Engineer: The target is an SCP2 domain-containing protein from Actinomadura: MTEIAIDLNDTAAVNALFDEIASPAELRGILDAPGADEGTINGFVGVIGAERLLDRVFDLMAGHFVAARAGNESGVVQWNVRVDGTEHVYHVVVENGTATRHSGPADKPRVTLTLTAADLLRLCAGKLSGVQAVMSGKIKLAGDMMWGAKLPGWFNI

The starting minibinder is: DSDEFVSAYERAVEELDEILEEVEEKGEEKPDDHLEITFENVRELKKQLEDKFERAMRNRDRVSEEEFLAALEDLLEELEEIREFVREQ

Here is the predicted structure of the unmutated complex.
């Protein structure tokens, strides 16, 4: 059994850990590592780089979309992700039984979510529920909240 | 039928109001950006619930009312858990 340790002074090891993330379970393993507090997770993001990390995260999110659960639902979800005070914007288009991720803001998002990169990682790893995140103020939710509440059910995380 | 629908709505609004009062009270004791965001989220949810209720009452669509009622009952269960969480903060 391989125990995961995050050493922010060993950037090659941090990049190797990141390169191995191909699923929510592997992401969860990183977040469960001894000493993976908020500062360590933010440092992990810093070593990887926001764009590289977020591209992977949104690819994983889109790849775990379950068309049968979403039925005929359609809409655009905008994600405003904060990394060290800088906001990185992505959107995910849900339609025709697919979810596709795109960089940049949407013209008319049905719902907009604003959160930190660390909380996004927790959400995608199944370590943070969407409802708890909204009600504890970790996610600011704008737009169609009742539609947005359906989102977690469409993804296999 | 209609009585259950209205009663579920009124309970949900009451629970949301109680959460707003508790969050505001805690924010006065210890200001916190997360509490401000929670307040904004819950206030907007309440507004959207009120708007959806008004549309349902105007349309009198039985299928729509049953779906709304089921969603309200699920929401009420989650709101009680969230209220307990807020109290423990």
């Amino acid at each position: 059994m391989t125990e995961i340790a995050i050493d922010l002074n060993d950037t090659a090891a941090v990049n190797a850990l990141f390169d191995e993330i191909a699923s929510p379970a592997e992401l969860r393993g990183i977040l469960d590592a001894p000493g993976a507090d908020e500062g360590t997770i933010n440092g992990f993001v810093g070593v990887i780089g926001a764009e590289r990390l977020l591209d992977r995260v949104f690819d994983l999110m889109a790849g775990h979309f379950v068309a049968a659960r979403a039925g005929n639902e359609s809409g655009v979800v905008q994600w405003n992700v904060r990394v060290d005070g800088t906001e990185h914007v992505y959107h995910v288009v849900v339609e025709n039984g697919t979810a596709t991720r795109h960089s940049g803001p949407a013209d008319k998002p049905r719902v907009t979510l604003t959160l930190t990169a660390a909380d996004l990682l927790r959400l995608c790893a199944g370590k943070l529920s969407g409802v708890q995140a909204v009600m504890s103020g970790k996610i600011k939710l704008a737009g169609d909240m009742m539609w947005g509440a359906k989102l977690p059910g469409w993804f296999n995380i | 039928d209609s009585d259950e629908f209205v009663s579920a709505y009124e309970r949900a609004v009451e629970e949301l109001d109680e959460i707003l009062e508790e969050v505001e009270e805690k924010g006065e004791e210890k200001p916190d950006d997360h509490l401000e965001i929670t307040f904004e989220n819950v206030r907007e949810l309440k507004k959207q619930l009120e708007d959806k209720f008004e549309r349902a009452m105007r349309n009198r669509d039985r299928v729509s009312e049953e779906e709304f009622l089921a969603a309200l009952e699920d929401l009420l269960e989650e709101l009680e858990e969230i209220r307990e969480f807020v109290r423990e903060q």

Analyst: All structures and binding outcomes here come from prediction, not measurement.

Engineer: What does H34Q, in the binder's second helix, do?

Analyst: It is predicted to be tolerated, with no real change, so the starting design remains the running best. Histidine and glutamine both rest against the target's loop residue G137, which suggests that this contact does not need a ring.

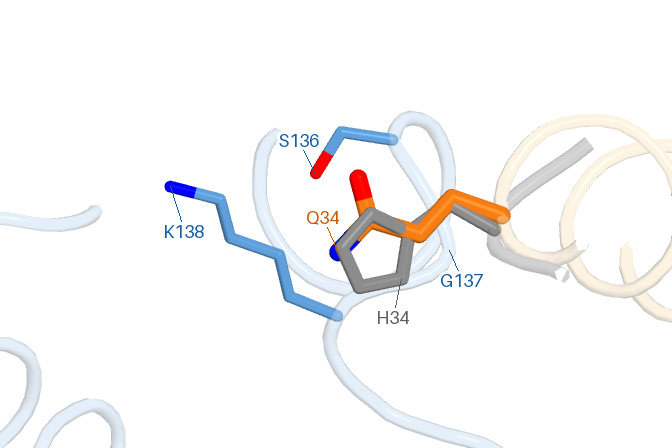
H34Q near target S136, G137 and K138, with the old side chain gray, the new one orange and target residues blue. Throughout, dashed lines are the polar contacts of just the one model drawn; a bond that most other predictions lack is treated as absent in the text.

Engineer: And E78V, in the third helix?

Analyst: The modelled interaction gets much stronger, and this mutant becomes the running best. Glutamate only grazes target V131, whereas valine nestles against both V131 and A149. These nonpolar side chains probably suit a compact hydrophobic partner better than a carboxylate, which is costly to pull out of water. Elsewhere, binder N41 gains contact and a hydrogen bond with target M135, while binder I37 and T38 loosen their hold on target G137.

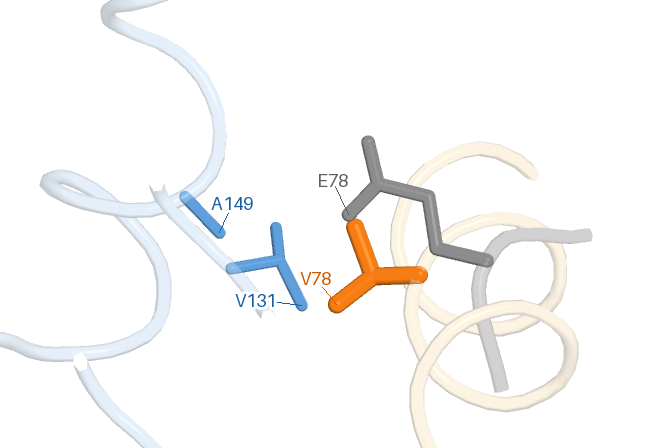
E78V beside target V131 and A149, with the old binder laid onto the new pose.

Engineer: With V78 in place, how does V42I in the second helix fare?

Analyst: The predicted effect is neutral, so V42 stays. Both side chains only brush target M135, and the extra carbon adds no real contact.

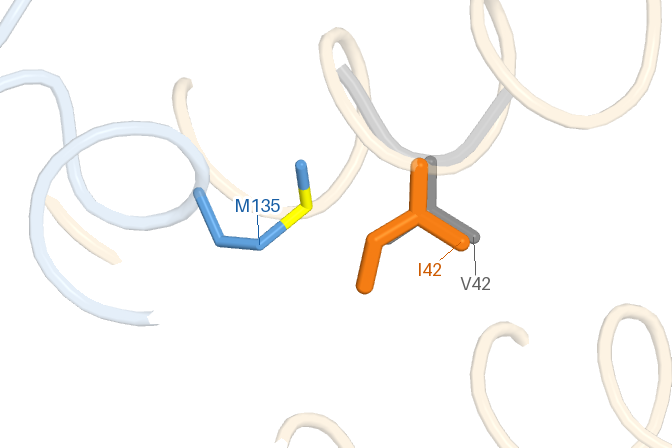
V42I beside target M135.

Engineer: What about F85S, near the end of the third helix?

Analyst: It is predicted to be very damaging and is dropped. The phenylalanine lies across target Q132 and S136, a helical turn apart, while serine hardly reaches Q132 and M135. Binder H34 and I37 pick up contacts with target G137, but these apparently cannot replace the broad surface of the ring.

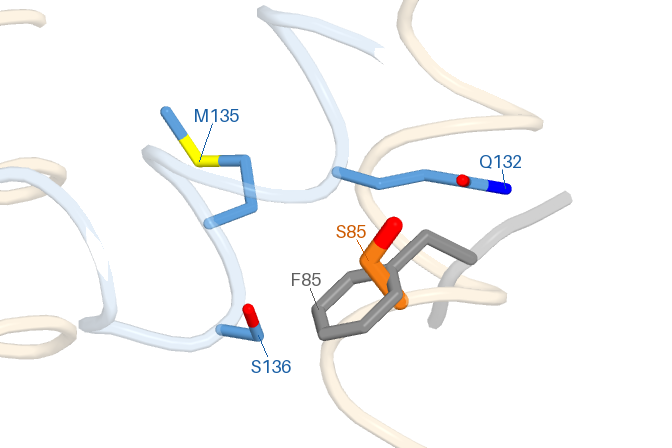
F85S with target Q132, M135 and S136.

Engineer: How does E44V+L49Q+E81P+F85Y, spanning both helices, compare?

Analyst: It is far inferior by the score, and none of it is kept. V44 preserves the contact with target M145, but Q49 largely gives up the leucine's contact with target M146. P81 still meets target V131 but loses the glutamate's hydrogen bond to S129, and proline tends to disrupt helices. Y85 gains a hydrogen bond to the backbone of target S136 while leaving Q132. With these edits made together, no single one can be blamed.

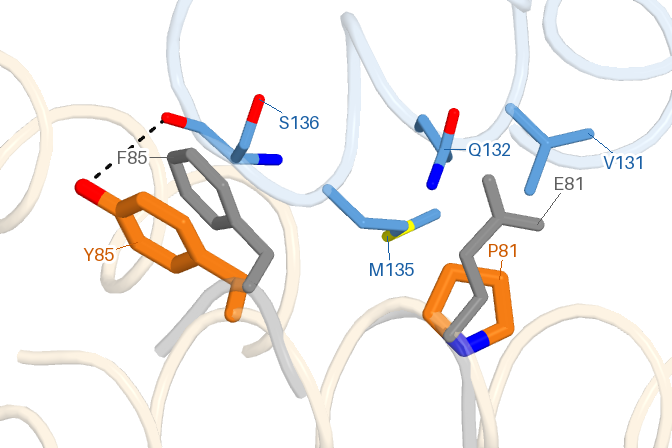
E81P+F85Y near target V131, Q132, M135 and S136, with the old binder laid onto the new pose.

Engineer: What happens with A71V in the third helix?

Analyst: It is computed to be unfavorable, so alanine stays. Alanine skims target K150, whereas valine settles against target M146. The second helix trades contacts too: binder N41 lets go of target M135, while I37 and T38 return to target G137. These changes do not clearly explain the loss, though valine's lower helix propensity could contribute.

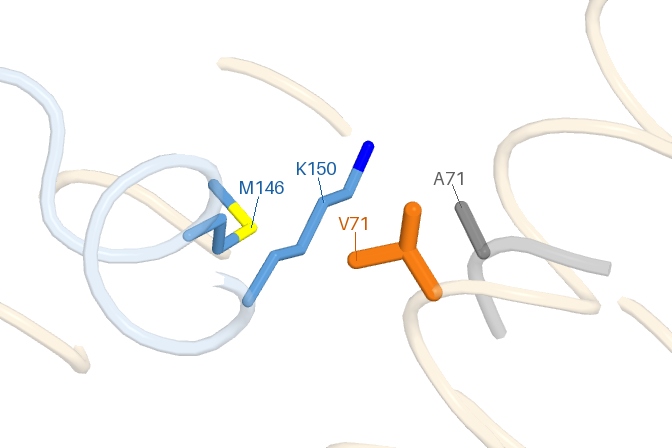
A71V with target M146 and K150.

Engineer: And I37V, in the second helix?

Analyst: The modelled interaction is about the same, and the running best keeps I37. Either side chain sits at the fringe of target M135, S136 and G137, so trimming a carbon probably removes little that matters.

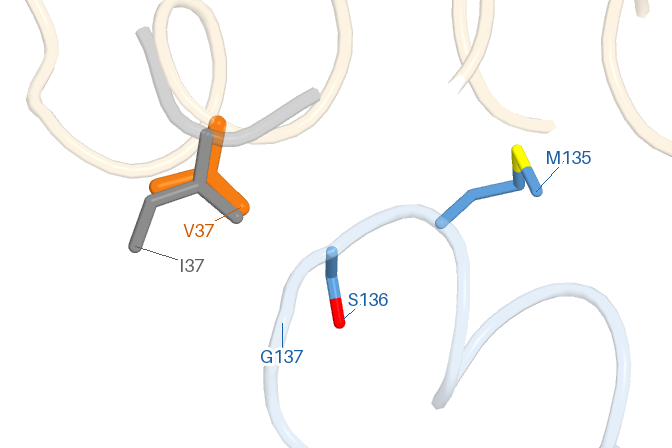
I37V near target M135, S136 and G137.

Engineer: What does F85K do?

Analyst: The predicted effect is negative, and phenylalanine is retained. Lysine still leans on target Q132 but no longer covers S136, although binder I37 and T38 gain contacts around target M135 and S136. A flexible, charged chain seems only a partial substitute for the ring, though a better one than the short serine.

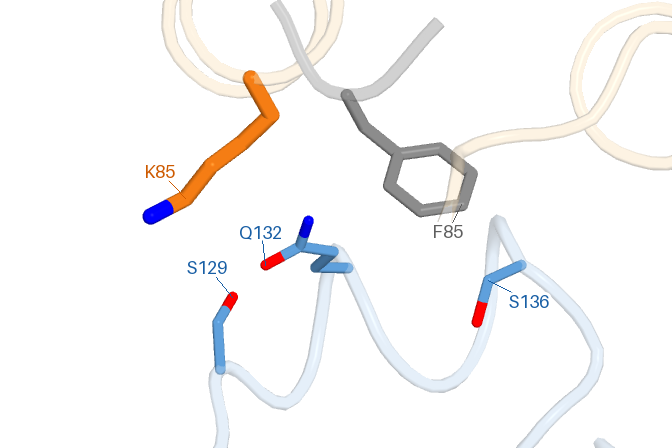
F85K with target S129, Q132 and S136.

Engineer: How about N41T, in the second helix?

Analyst: This mutant is superior by the score and takes over as the running best. Asparagine hydrogen-bonds to the backbone of target V134 and M135. Threonine gives up those bonds but stays against M135. Meanwhile, binder H34 gains contact with target S136, and binder I37 with S136 and G137, while binder I82 parts from target V131. The smaller side chain may let the helix sit more snugly, outweighing the lost bonds.

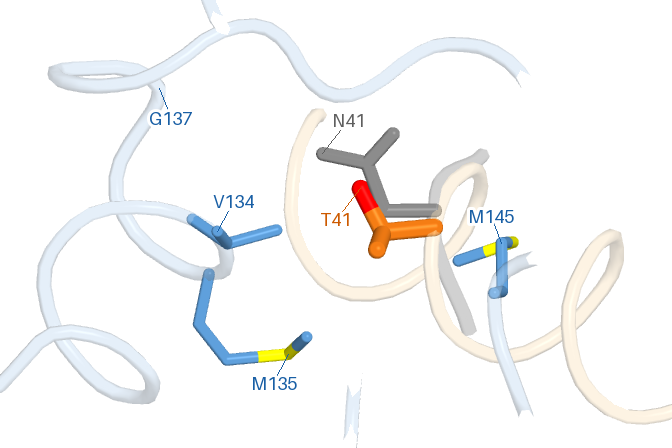
N41T among target V134, M135, G137 and M145.

Engineer: With T41 carried forward, what comes of K47R in the same helix?

Analyst: It is predicted to be tolerated but brings no gain, so K47 remains. Neither residue makes a lasting contact with the target, and the charge is unchanged.

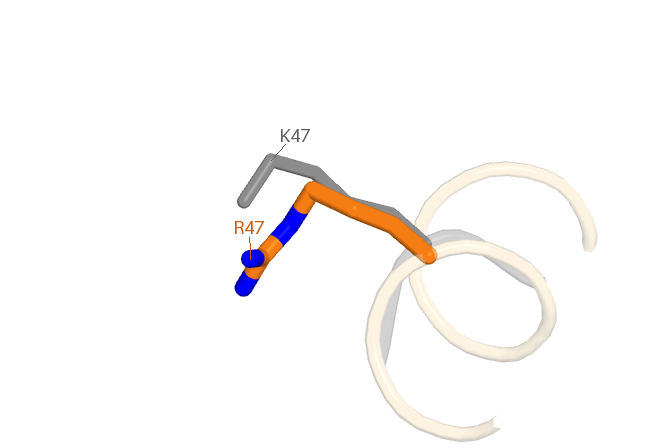
K47R, with no target residue close enough to be drawn.

Engineer: And next door, Q48K?

Analyst: The modelled interaction gets much weaker, and the edit is discarded. Glutamine hydrogen-bonds to the backbone of target G143 and M145 while lying against M145. Lysine loses all of this and meets target M146 instead. An amide can both donate and accept hydrogen bonds, whereas lysine's charged tip only donates, so it probably matches this stretch of backbone poorly. New contacts from binder D74 and L75 do not make up the difference.

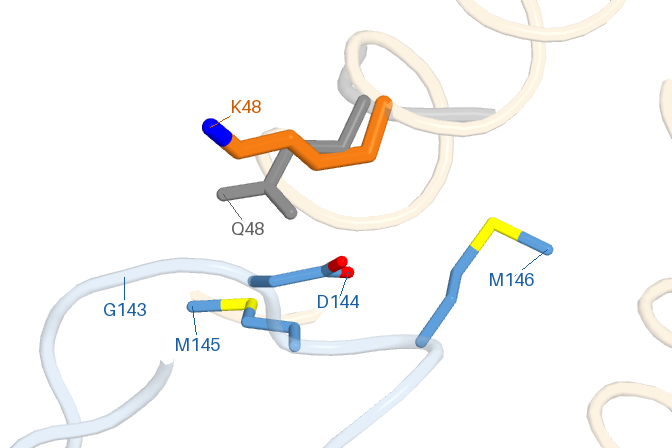
Q48K beside target G143, D144, M145 and M146.

Engineer: What is the outcome for Q48N+A71L+E81W+F85W?

Analyst: It is computed to be highly unfavorable, leaving the running best unchanged. N48 keeps an amide and touches target M145, but the backbone hydrogen bonds vanish, perhaps because it is too short. L71 meets target M146, W81 keeps target V131 but loses the bond to S129, and W85 covers the same residues as phenylalanine. Binder V78 also loses target V131. Both missing bonds and added bulk are plausible causes, and this mutant cannot separate them.

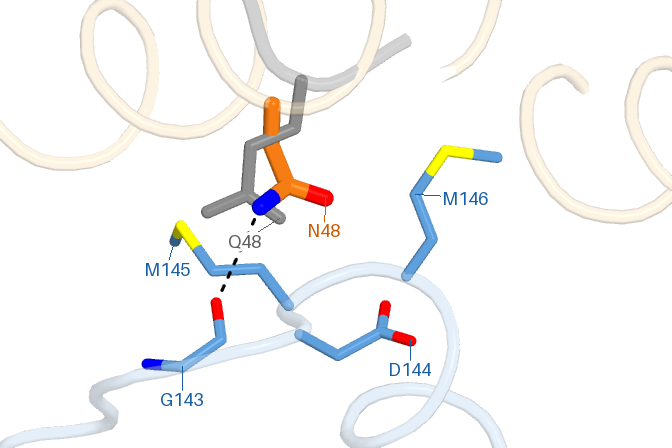
Q48N beside target G143, D144, M145 and M146.

Engineer: What about Q48M alone?

Analyst: It is inferior by the score, so glutamine stays. Methionine has a similar reach and rests on target D144 and M145, but makes neither backbone hydrogen bond. Binder I37 also slips off target S136. Lysine, asparagine and methionine all lose those bonds, which suggests that the position needs glutamine's amide at glutamine's length.

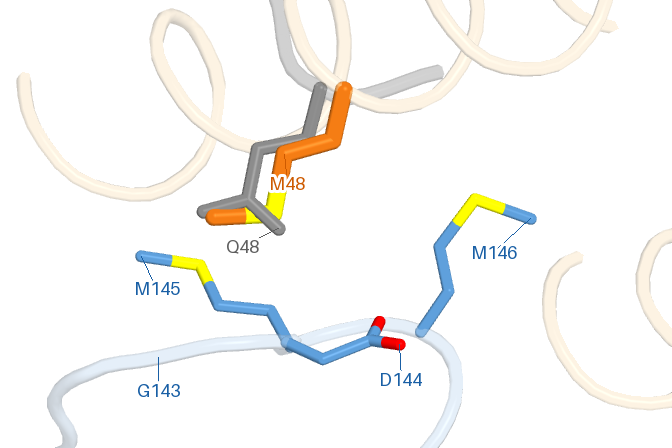
Q48M beside target G143, D144, M145 and M146.

Engineer: How does F85S behave now that the binder has T41?

Analyst: The predicted effect is again negative, though less severe, and F85 is kept. Here the ring spans target Q132, M135 and S136. Serine holds on to Q132 and M135, which may soften the loss, but it misses target S136, as binder H34 and I37 now do too.

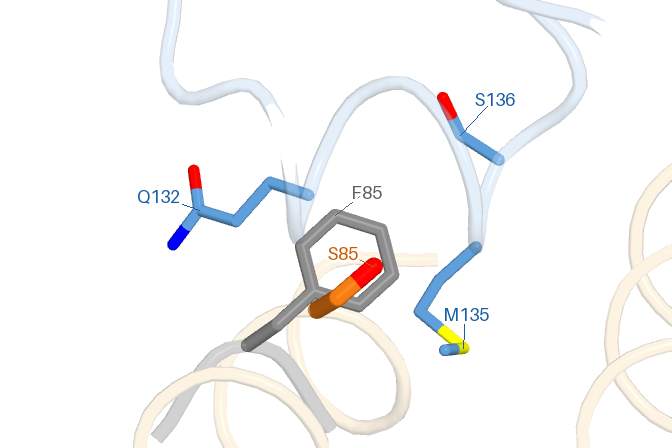
F85S with target Q132, M135 and S136.

Engineer: What does H34K+E67K+A71D+D74I do?

Analyst: It is predicted to be advantageous and becomes the running best. K34 touches target S136 just as histidine does, so the new contacts come from the third helix. Where E67 has no stable partner, K67 forms a salt bridge with target E73. D71 turns alanine's faint contact with target K150 into a close one with a salt bridge. I74 gives up the aspartate's own bridge to K150 and lies against target A149 and K150.

Like charges also approach, binder K67 near target K150 and binder D71 near target E73. The new pairings and nonpolar contact presumably outweigh that, but the credit belongs to the set as a whole.

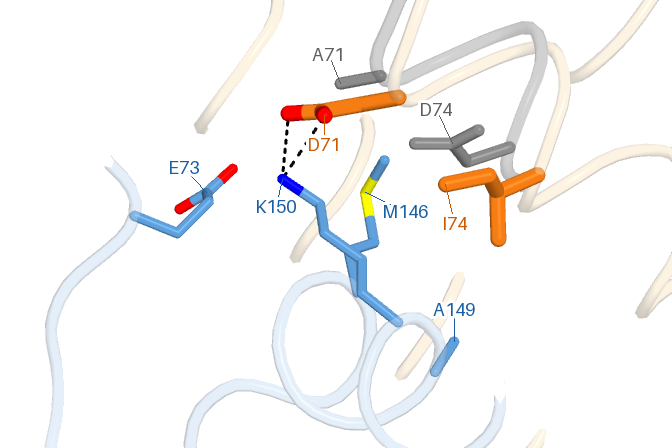
A71D+D74I with target E73, M146, A149 and K150.

Engineer: From there, what about K34Q+I37K+V42D+L75H?

Analyst: The modelled interaction gets far weaker, and these edits are not adopted. Q34 and K37 retain the contacts with target S136 and G137, respectively. D42 remains at the edge of target M135, and H75 engages target M146 more fully than leucine does. The contacts do not explain the drop. One possibility is the cost of placing polar groups beside the target's methionines or within the binder's own core.

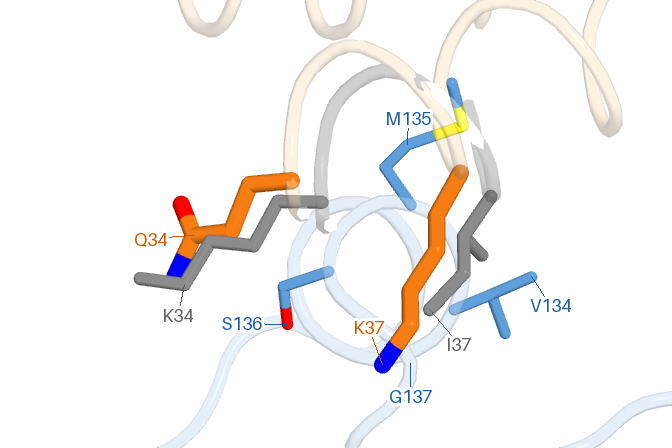
K34Q+I37K near target V134, M135, S136 and G137.

Engineer: Which design is best overall?

Analyst: The one carrying H34K+N41T+E67K+A71D+D74I+E78V. It is far superior to the start by the score, and its interface is predicted with confidence. Its sequence is: DSDEFVSAYERAVEELDEILEEVEEKGEEKPDDKLEITFETVRELKKQLEDKFERAMRNRDRVSEEKFLADLEILLEVLEEIREFVREQ

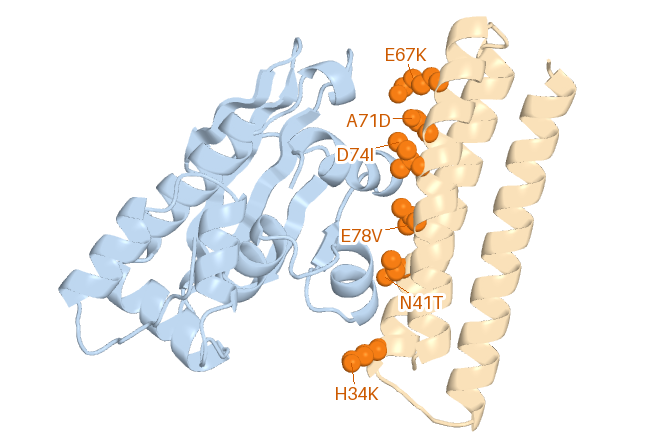
The whole final complex, with the target pale blue, the binder pale orange and side chains that differ from the start as orange spheres.

Engineer: So what does this target want from a binder?

Analyst: The predictions favor two helices covering a largely nonpolar surface, with a few well-placed polar contacts. The clearest preferences on the binder are a compact hydrophobic residue at 78 against target V131, phenylalanine at 85 across target Q132, M135 and S136, and glutamine at 48 to bond with the backbone of target G143 and M145. At 41, beside target M135, threonine is favored over asparagine.

In the model, binder T38 and I82 also hold target M135, binder E44, L45 and L49 cover target M145 and M146, binder K52 pairs with target D144, and binder E81 bonds to target S129, though none of these is tested alone. Near target E73, A149 and K150, the predictions favor lysine at 67, aspartate at 71 and isoleucine at 74, as a group that comes with K34.

Conservative edits at binder positions 34, 37, 42 and 47 make little predicted difference. The predictions argue against serine or lysine at 85, losing the hydrogen bonds at 48, valine at 71 and glutamate at 78. More tentatively, since the evidence comes from combined edits, they disfavor proline in the third helix and swapping several interface hydrophobics for polar residues.